Sequence replacements in a nanobody modelled against a DUF424 protein

The target was a DUF424 domain-containing protein from Candidatus Micrarchaeota.

Target sequence: MSLYLKVHENKEGRVIAVCDGDLIGKVLTDGNAHMDLDRYRGFYVGKEVEDGEVKKELTTFSSINMVGKHAVGIALEMGLANKQDVMYIKNIPYIQIYKI

Starting nanobody (the binder), numbered sequentially like the target: QVQLQESGGGLVQAGGSLRLSCAASGNTSSYNFMGWYRQAPGKEREFVAGIARVGVAFYADSVKGRFTISRDNAKNTVYLQMNSLKPEDTAVYYCAVGPYASDRWNPDYLYWGQGTQVTVSS

The two are predicted to dock like this:
């Protein structure tokens, strides 16, 4: 399964964005929540990558921002987050992880 | 340490539009969530709309369909486009930011702007 990865790095921090490839371009709506992965594709679309490259980039971060079962699953597997921290929109998991 | 700079308030006729902006700087993890709250005279401060860096946006029922929230991650700026304004939308609007979208229900975990007045005349 393809993943998109983009690293946003500047003097204020390192923000990592990961999204399942099949979600790019979709607009998800669930009650009062709305996620527009077409408008915000530029946050996620840098490189199409495999799991290993995602895991490598997740070793150093200010924040991690992930959408999709595959993407979120990597963070859970690495012990960066717990299942109770995972949020959902239309049964699609998403998560924000940050370092203090 | 987060600094917020709000702009865009003012006086507008009912049915009109305004666009609020709030630029954030400082620790990038402290503004993963960016949003707007409002407080009318004699009322409690209430959530209006917010958007997280992941792209998820949330709206209060009273503004859904009329207001649109968006963010520019390169400029660390959140925007609130307010259309079809009603006199009931008159309030001081506050930009607020925090690390998590779930913090929108926990005002003590947010960093607050100074507020900008929006007045909608009939």
């Amino acid at each position: 399964m393809s993943l998109y990865l983009k690293v946003h790095e500047n003097k204020e921090g390192r923000v990592i964005a990961v999204c399942d490839g099949d979600l790019i371009g979709k607009v998800l709506t669930d009650g009062n929540a709305h996620m527009d992965l077409d408008r915000y594709r530029g946050f996620y679309v840098g490189k199409e990558v495999e799991d290993g490259e995602v895991k490598k980039e997740l070793t150093t971060f200010s924040s991690i921002n992930m959408v999709g079962k595959h993407a979120v699953g990597i963070a859970l597997e690495m012990g960066l987050a717990n299942k109770q921290d995972v949020m959902y929109i239309k049964n699609i998991p998403y998560i924000q992880i940050y370092k203090i | 340490q987060v600094q917020l700079q709000e702009s865009g308030g003012g006086l507008v006729q009912a049915g009109g539009s305004l666009r609020l902006s709030c630029a954030a700087s400082g620790n990038t993890s402290s503004y993963n969530f960016m949003g707007w709250y409002r407080q009318a005279p004699g009322k409690e401060r209430e959530f209006v709309a917010g958007i997280a860096r992941v792209g998820v946006a949330f709206y209060a029922d009273s503004v859904k369909g009329r207001f649109t929230i968006s963010r520019d991650n390169a400029k660390n700026t959140v925007y609130l486009q307010m259309n079809s304004l009603k006199p009931e939308d008159t309030a001081v609007y506050y930009c607020a930011v925090g690390p998590y979208a779930s913090d929108r229900w926990n005002p003590d975990y947010l960093y607050w702007g100074q507020g900008t007045q929006v007045t909608v005349s009939s």

All structures, and the effect of every sequence change, were predicted by a model rather than measured.

Variant 1, p.Gly55Thr + p.Val56Thr + p.Tyr59Ile, scored below the starting design, which served as the template. In the binder's CDR2, Gly55 had lain close to target residues 34 to 36 and Tyr40, Val56 had rested against target Met35 and Tyr94, and Tyr59 had formed a main-chain hydrogen bond with target Asn32. The variant could not be placed reliably. Crowding at 55 or added polarity at 56 may have contributed, but neither was tested alone.

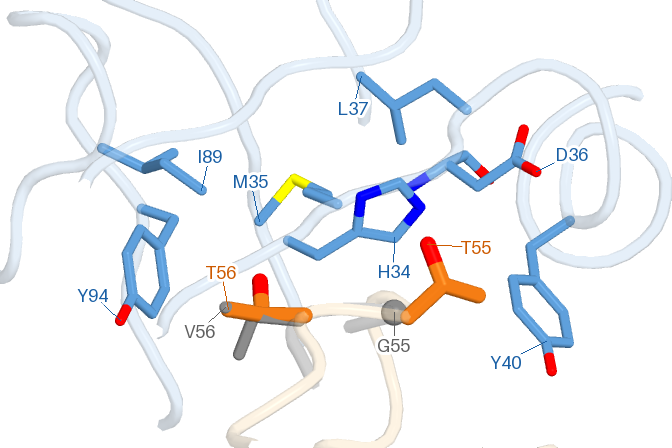
Replacements p.Val56Thr and p.Gly55Thr, overlaid on the template's pose near target His34, Met35, Tyr40 and Tyr94, with old side chains gray, new ones orange and target residues blue. Each close-up shows one of several predicted models, with close polar atoms joined by dashes; the text goes by what most predictions agree on, which may be fewer bonds.

With p.Gly26Asn, variant 2 had weaker predicted binding. The CDR1 glycine had only grazed target Glu12, yet the model found no dependable arrangement for the variant. So slight a contact did not explain the result; the loop may have needed the backbone freedom of glycine.

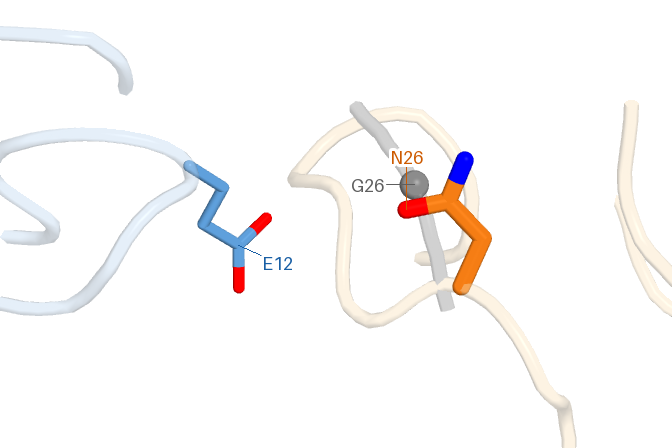
Replacement p.Gly26Asn beside target Glu12.

Variant 3, p.Arg53Tyr + p.Val56Phe + p.Tyr100Trp, was less likely to bind, by the model. Binder Arg53 in CDR2 had lain against target Val15, Phe43 and Asn65, Val56 against Met35 and Tyr94, and Tyr100 in CDR3 against Tyr98. The new aromatic side chains may have fitted these sites poorly, but the complex was too uncertain to show which was at fault.

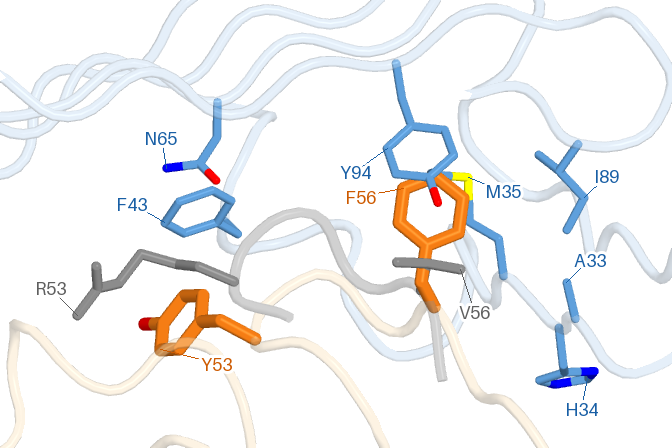
Replacements p.Val56Phe and p.Arg53Tyr near target Met35, Phe43, Asn65 and Tyr94.

The combination p.Gly26Lys + p.Val54Phe + p.Pro99Phe, variant 4, was inferior by the score. Besides removing Gly26, it enlarged binder Val54, which had nestled against target Asn65 and Tyr94 while its backbone bonded to Tyr44, and Pro99, which had met target Tyr98. No trustworthy placement emerged. A ring at 54 may have been too bulky, although losing Gly26 had been unfavorable even alone.

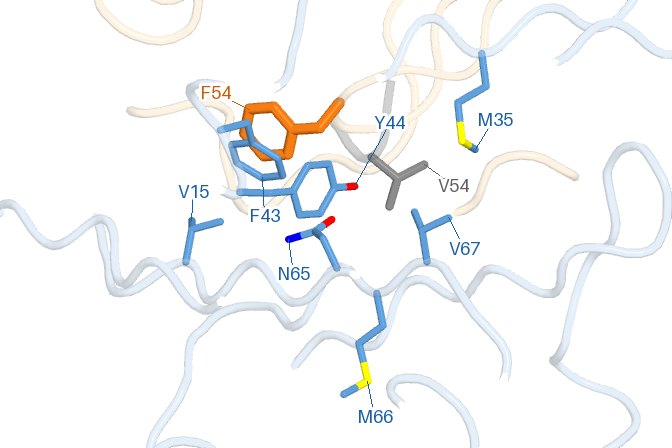
Replacement p.Val54Phe, overlaid on the template's pose, with target Phe43, Tyr44, Asn65 and Val67.

Variant 5, p.Ala57Ser + p.Pro99Arg + p.Asp108Ser, had stronger predicted binding and became the template. Binder Ser57 kept the main-chain hydrogen bond to target His34, Arg99 took over the contact with Tyr98, and position 108 in CDR3 had no lasting contact before or after. Elsewhere, binder Gly55 gained a main-chain bond to target Asp36 and Ser29 gained bonds to Glu12 and Ser63, while Arg53 left Asn65. Fuller backbone pairing along CDR2 may have helped, but no single replacement could be credited.

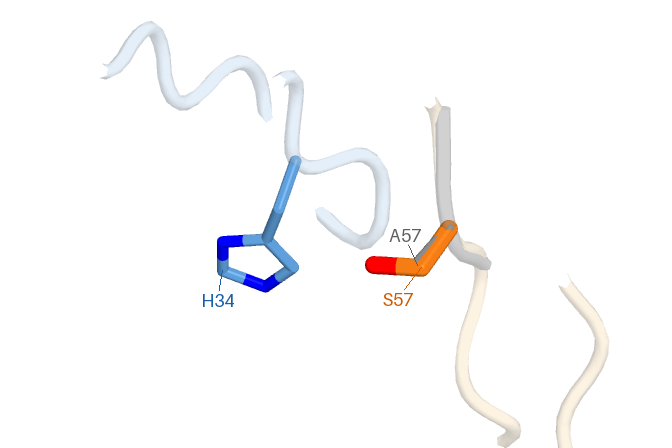
Replacement p.Ala57Ser beside target His34.

Variant 6, p.Gly26Leu + p.Asn27Asp + p.Arg53Lys, scored far below the new template. Binder Gly26 and Asn27 had been at the fringe of target Glu12, and Arg53 had contacted Val15 and Phe43. The variant's position on the target was unresolved. Aspartate could have repelled Glu12, and lysine kept the charge of arginine without its flat guanidinium group, but these effects were inseparable from the loss of Gly26.

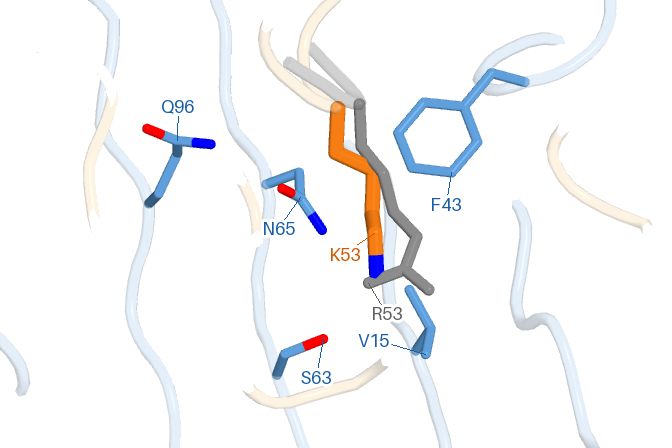
Replacement p.Arg53Lys among target Val15, Phe43, Ser63, Asn65 and Gln96.

The single replacement p.Arg99Ser, variant 7, was expected to reduce affinity. Arginine had lain against target Tyr98, which the short serine scarcely reached. Binder Ser29 and Asn32 also lost hydrogen bonds to target Ser63, and Arg53 lost Val15, while new contacts formed with target Glu12, His34 and Gln96. Arginine's reach to the tyrosine ring probably helped, though this comparison did not rank it against the original proline.

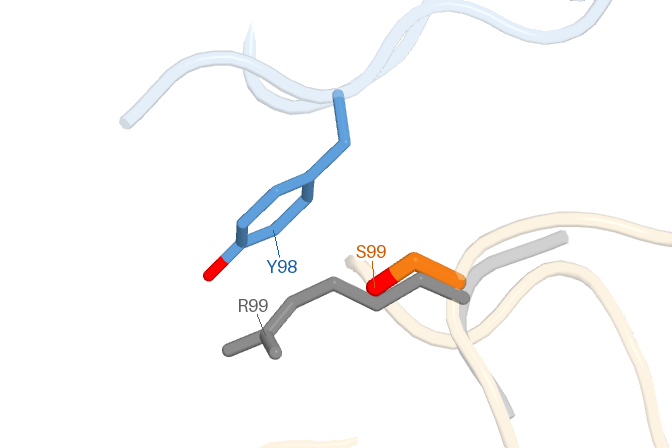
Replacement p.Arg99Ser beside target Tyr98.

For variant 8, p.Val54Ile + p.Phe58Tyr + p.Arg99Ile, predicted binding was much weaker. Binder Val54 had fitted among target Asn65, Val67 and Tyr94, Phe58 in CDR2 had covered Ala33, and Arg99 had met Tyr98. The model could not settle on a complex. Even an extra carbon might have crowded the site at 54, but the removal of Arg99 was another plausible cause.

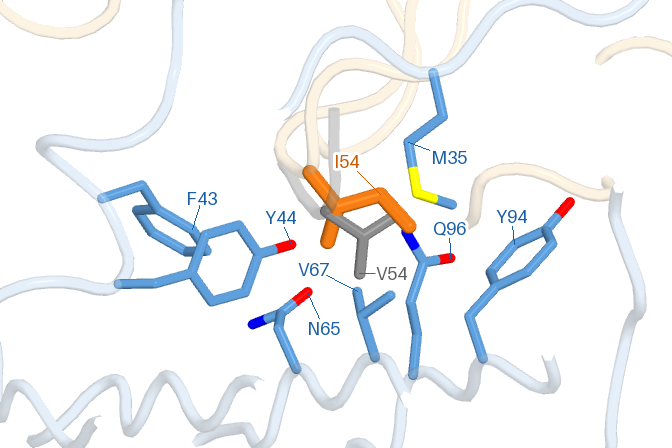
Replacement p.Val54Ile among target Tyr44, Asn65, Val67 and Tyr94.

Variant 9, p.Val54Tyr + p.Gly55Met + p.Tyr100Gln, was far inferior by the score and gave no credible docking. In the template, the backbones of binder Val54 and Gly55 had bonded to target Tyr44 and Asp36, respectively, and Tyr100 had contacted Gln96 and Tyr98. Large side chains at 54 and 55 may have held CDR2 too far out for those bonds, in keeping with the earlier variants that enlarged either position.

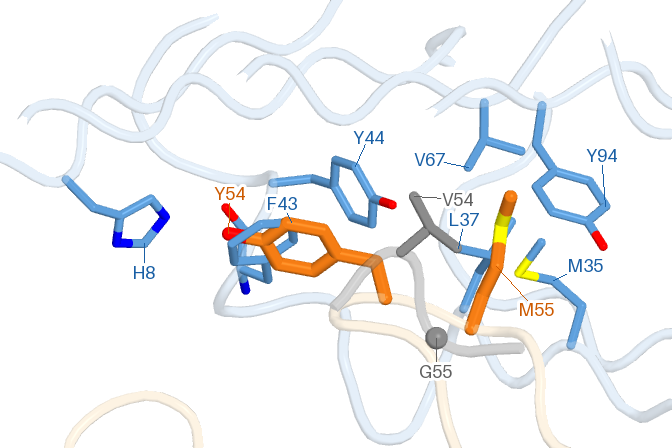
Replacements p.Val54Tyr and p.Gly55Met, overlaid on the template's pose, near target Met35, Leu37, Tyr44 and Tyr94.

Variant 10, p.Ser29Tyr + p.Val56His + p.Tyr100Leu, was much less likely to bind, by the model. Binder Ser29 in CDR1 had hydrogen-bonded to target Glu12, Gly13 and Ser63, Val56 had sat against Met35 and Tyr94, and Tyr100 against Gln96 and Tyr98. The new contacts could not be assigned with confidence. Histidine, like threonine and phenylalanine, may have suited position 56 less well than a compact nonpolar group, but each came with other changes.

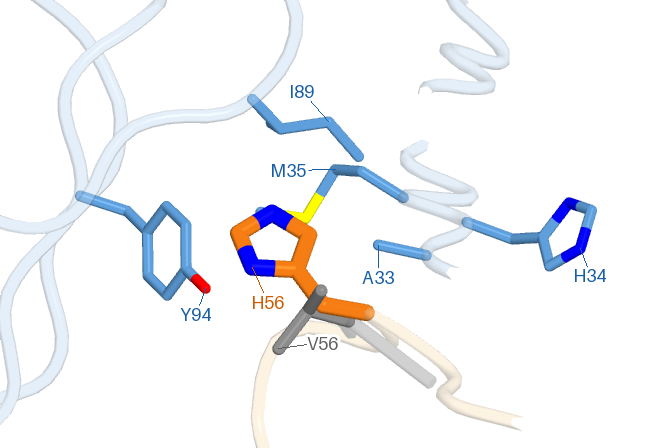
Replacement p.Val56His, overlaid on the template's pose, near target Ala33, Met35, Ile89 and Tyr94.

Variant 11, p.Ser29Leu + p.Trp105Asp + p.Leu110Gln, scored above the template and succeeded it. Binder Leu29 exchanged the serine's hydrogen bonds for packing against target Glu12 and Ser62. Binder Thr28 gained a bond to Glu12, and Arg53 gained a backbone bond to Tyr40 and returned to Asn65 while leaving Val15. The contacts of binder Asn32 with target Ser63 and Ile51 with Tyr40 disappeared. Leucine may have filled its site better, but the CDR3 changes at 105 and 110, though without persistent target contacts, could also have contributed.

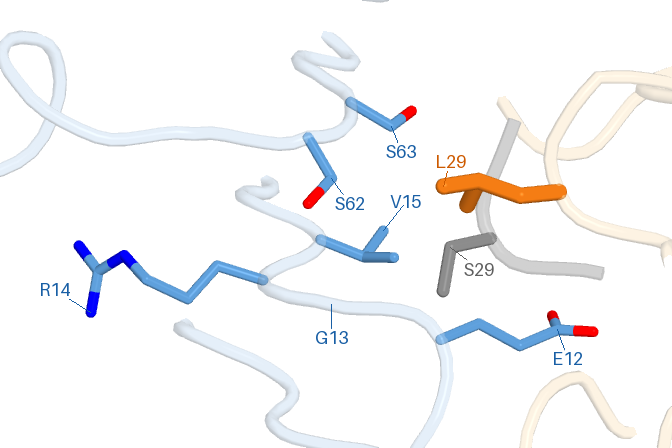
Replacement p.Ser29Leu near target Glu12, Gly13, Ser62 and Ser63.

The replacement p.Tyr100Asp, variant 12, was expected to enhance affinity and was carried into the template. Binder Tyr100 had both touched and hydrogen-bonded to target Tyr98, whereas aspartate made no sustained contact with the target. The contacts therefore did not explain the gain, although they showed that this tyrosine was dispensable.

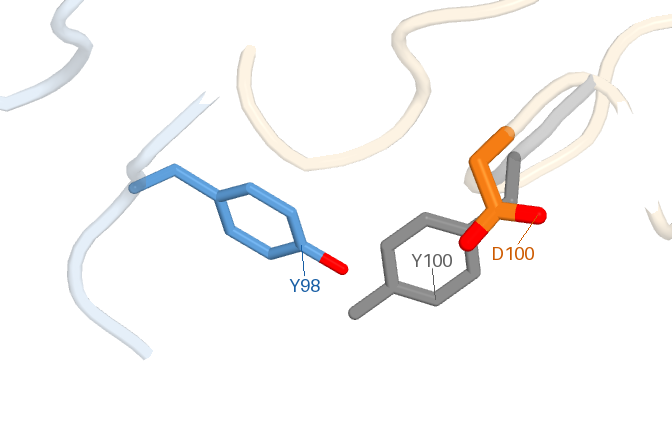
Replacement p.Tyr100Asp beside target Tyr98.

Variant 13, p.Arg53Asp, had weaker predicted binding. Aspartate retained the backbone hydrogen bond to target Tyr40 but lost the arginine's packing against Phe43 and Asn65. Binder Val54 switched a backbone bond from target Gln96 to Asn65, and framework Arg71 came off Tyr40. The long arginine side chain apparently supplied contact that a short acid could not, though length and charge changed together.

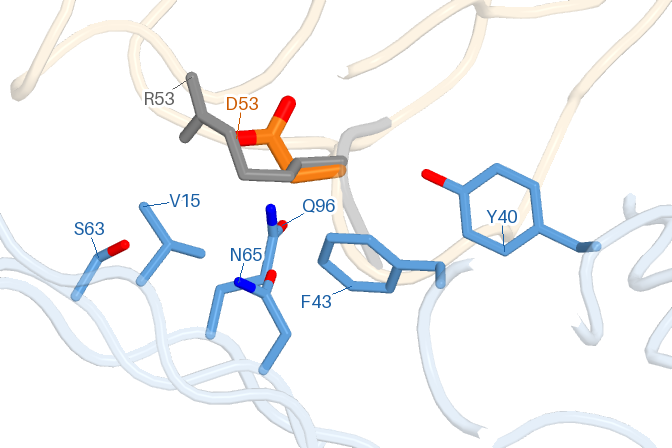
Replacement p.Arg53Asp among target Tyr40, Phe43, Asn65 and Gln96.

Variant 14, p.Phe58Tyr, scored about level with the template and was not retained. Either ring covered target Ala33. Binder Val56 lost contact with target Met35, and Tyr59 and Asp61 lost bonds to target Asn32, at no evident net cost. The tolerance of the hydroxyl suggested that the other replacements had caused the decline of variant 8, although its template differed.

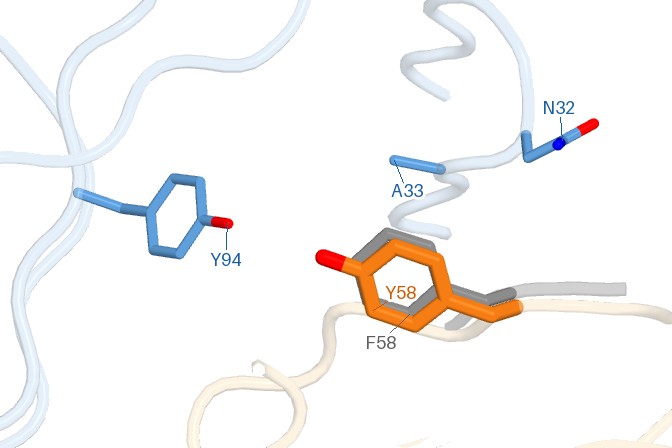
Replacement p.Phe58Tyr near target Asn32, Ala33 and Tyr94.

With p.Ala52Leu + p.Asp100Asn + p.Pro107Leu, variant 15, predicted binding was essentially unchanged, and the template was kept. Leu52 in the binder's CDR2 reached target Gln96, which alanine had only skirted. Asn100 brushed target Tyr98, and position 107 in CDR3 still had no stable contact. Binder Tyr59 gained a backbone bond to target Asn32 but left His34. The extra packing brought no net benefit in this combination.

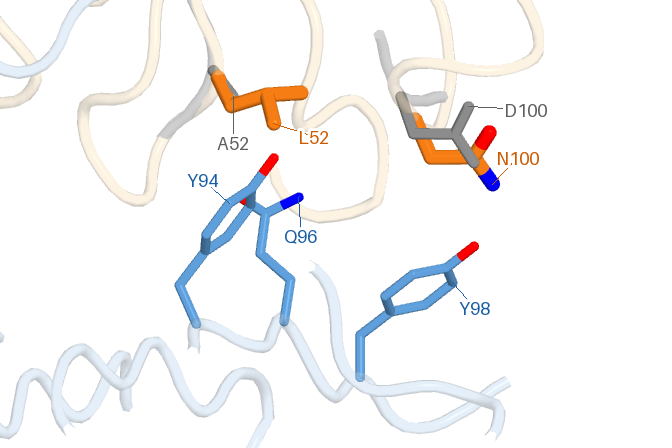
Replacements p.Ala52Leu and p.Asp100Asn with target Tyr94, Gln96 and Tyr98.

Variant 16, p.Ser30Thr, was comparable by the score and was not adopted. The CDR1 serine had made marginal contact with target Tyr98, while threonine lay against Ile100, the target's C-terminal residue. That small nonpolar contact seemingly added little.

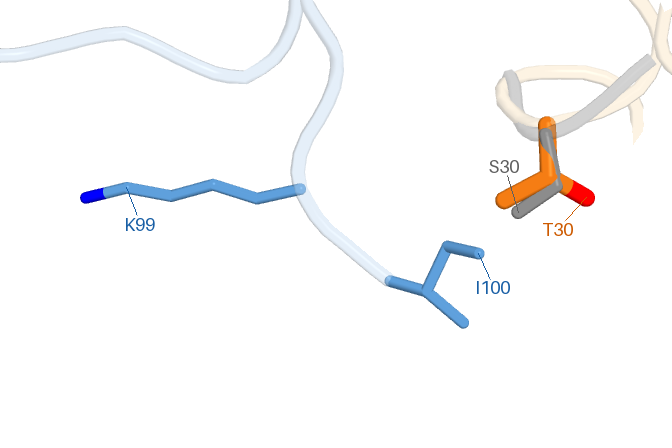
Replacement p.Ser30Thr near target Lys99 and Ile100.

Variant 17, p.Phe58Gly, scored below the template. Glycine left target Ala33 uncovered and only grazed target Asn32. The contact of binder Val56 with target Met35 and the main-chain bond of Tyr59 to target Asn32 were also lost. Because the tyrosine variant had shed these too without penalty, the likelier causes were the missing ring over Ala33 or the greater flexibility of glycine.

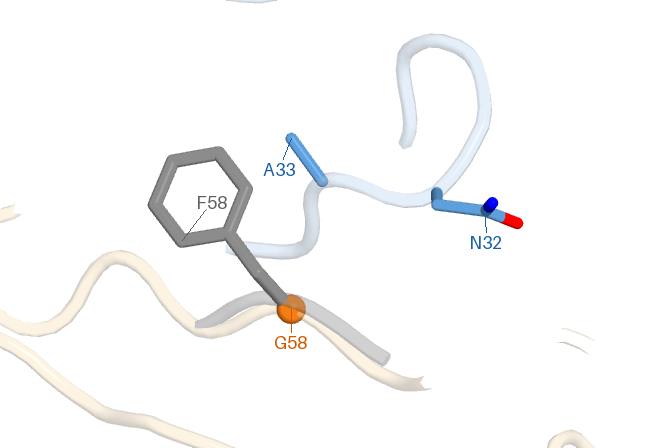
Replacement p.Phe58Gly beside target Asn32 and Ala33.

Variant 18, p.Leu29Val + p.Asn32Tyr + p.Arg53Val, was expected to reduce affinity greatly. The binder shifted on the target. Its Val29 gave up target Glu12 and Ser62 for a faint contact with Tyr98, and position 32 in CDR1 remained peripheral. Position 53 moved from target Tyr40, Phe43 and Asn65 to Tyr94, Ile95 and Gln96, while binder Val54 swung from Tyr94 toward Tyr40 and Phe43. Shortening the side chains at 29 and 53 may have let the loops slip, but their effects were not separated from that of the new tyrosine.

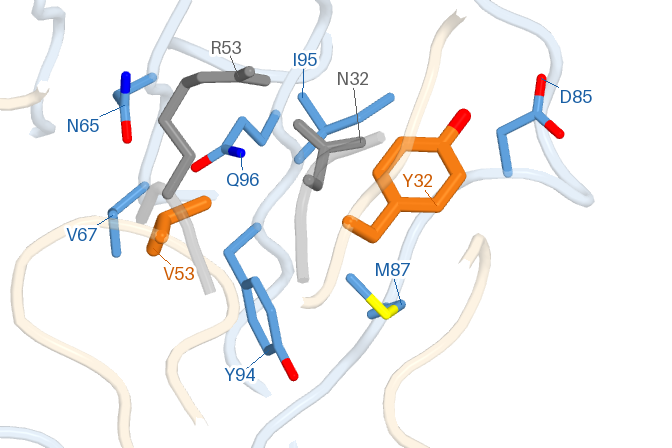
Replacements p.Arg53Val and p.Asn32Tyr, with the template overlaid on the variant's pose, near target Asn65, Tyr94, Ile95 and Gln96.

Variant 12 was the best design overall, with a confidently modelled interface and far stronger predicted binding than the start. It carried p.Ser29Leu + p.Ala57Ser + p.Pro99Arg + p.Tyr100Asp + p.Trp105Asp + p.Asp108Ser + p.Leu110Gln.

Final sequence: QVQLQESGGGLVQAGGSLRLSCAASGNTLSYNFMGWYRQAPGKEREFVAGIARVGVSFYADSVKGRFTISRDNAKNTVYLQMNSLKPEDTAVYYCAVGRDASDRDNPSYQYWGQGTQVTVSS

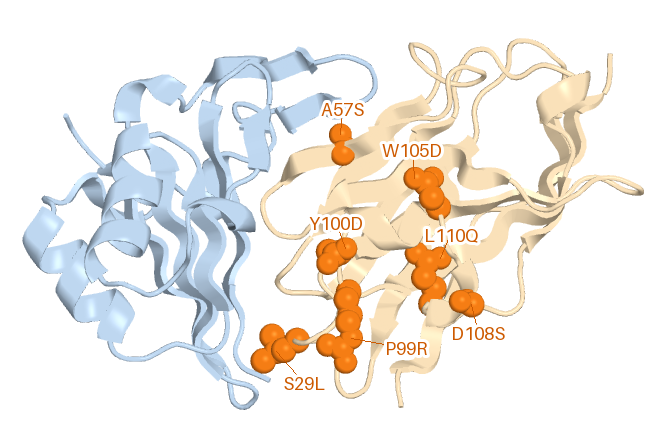
The final complex, with the target pale blue, the binder pale orange and side chains that differ from the start as orange spheres.

The predictions favored an interface carried mainly by CDR2, with the backbones of binder Ser57 and Tyr59 paired to target His34 and Asn32. They favored a long arginine at binder position 53 against target Phe43 and Asn65, and an aromatic ring at 58, phenylalanine or tyrosine, over Ala33. Compact valines at 54 and 56, both against target Tyr94, and glycine between them appeared to suit this close approach, although their alternatives were tested only in combination. Unvaried framework residues added support: binder Asp61 and Lys64 bonded to target Asn32, and Arg71 and Asn73 met Tyr40.

Outside CDR2, the model preferred glycine to asparagine at binder position 26, arginine to serine at 99, and aspartate to tyrosine at 100. Leucine at 29, against target Glu12 and Ser62, belonged to a favorable combination. The predictions argued against replacing Gly26, shortening Arg53 or Arg99, removing the ring at 58 and, less certainly, adding bulk at 54 to 56. Extra contact at 30 or 52 offered no predicted advantage.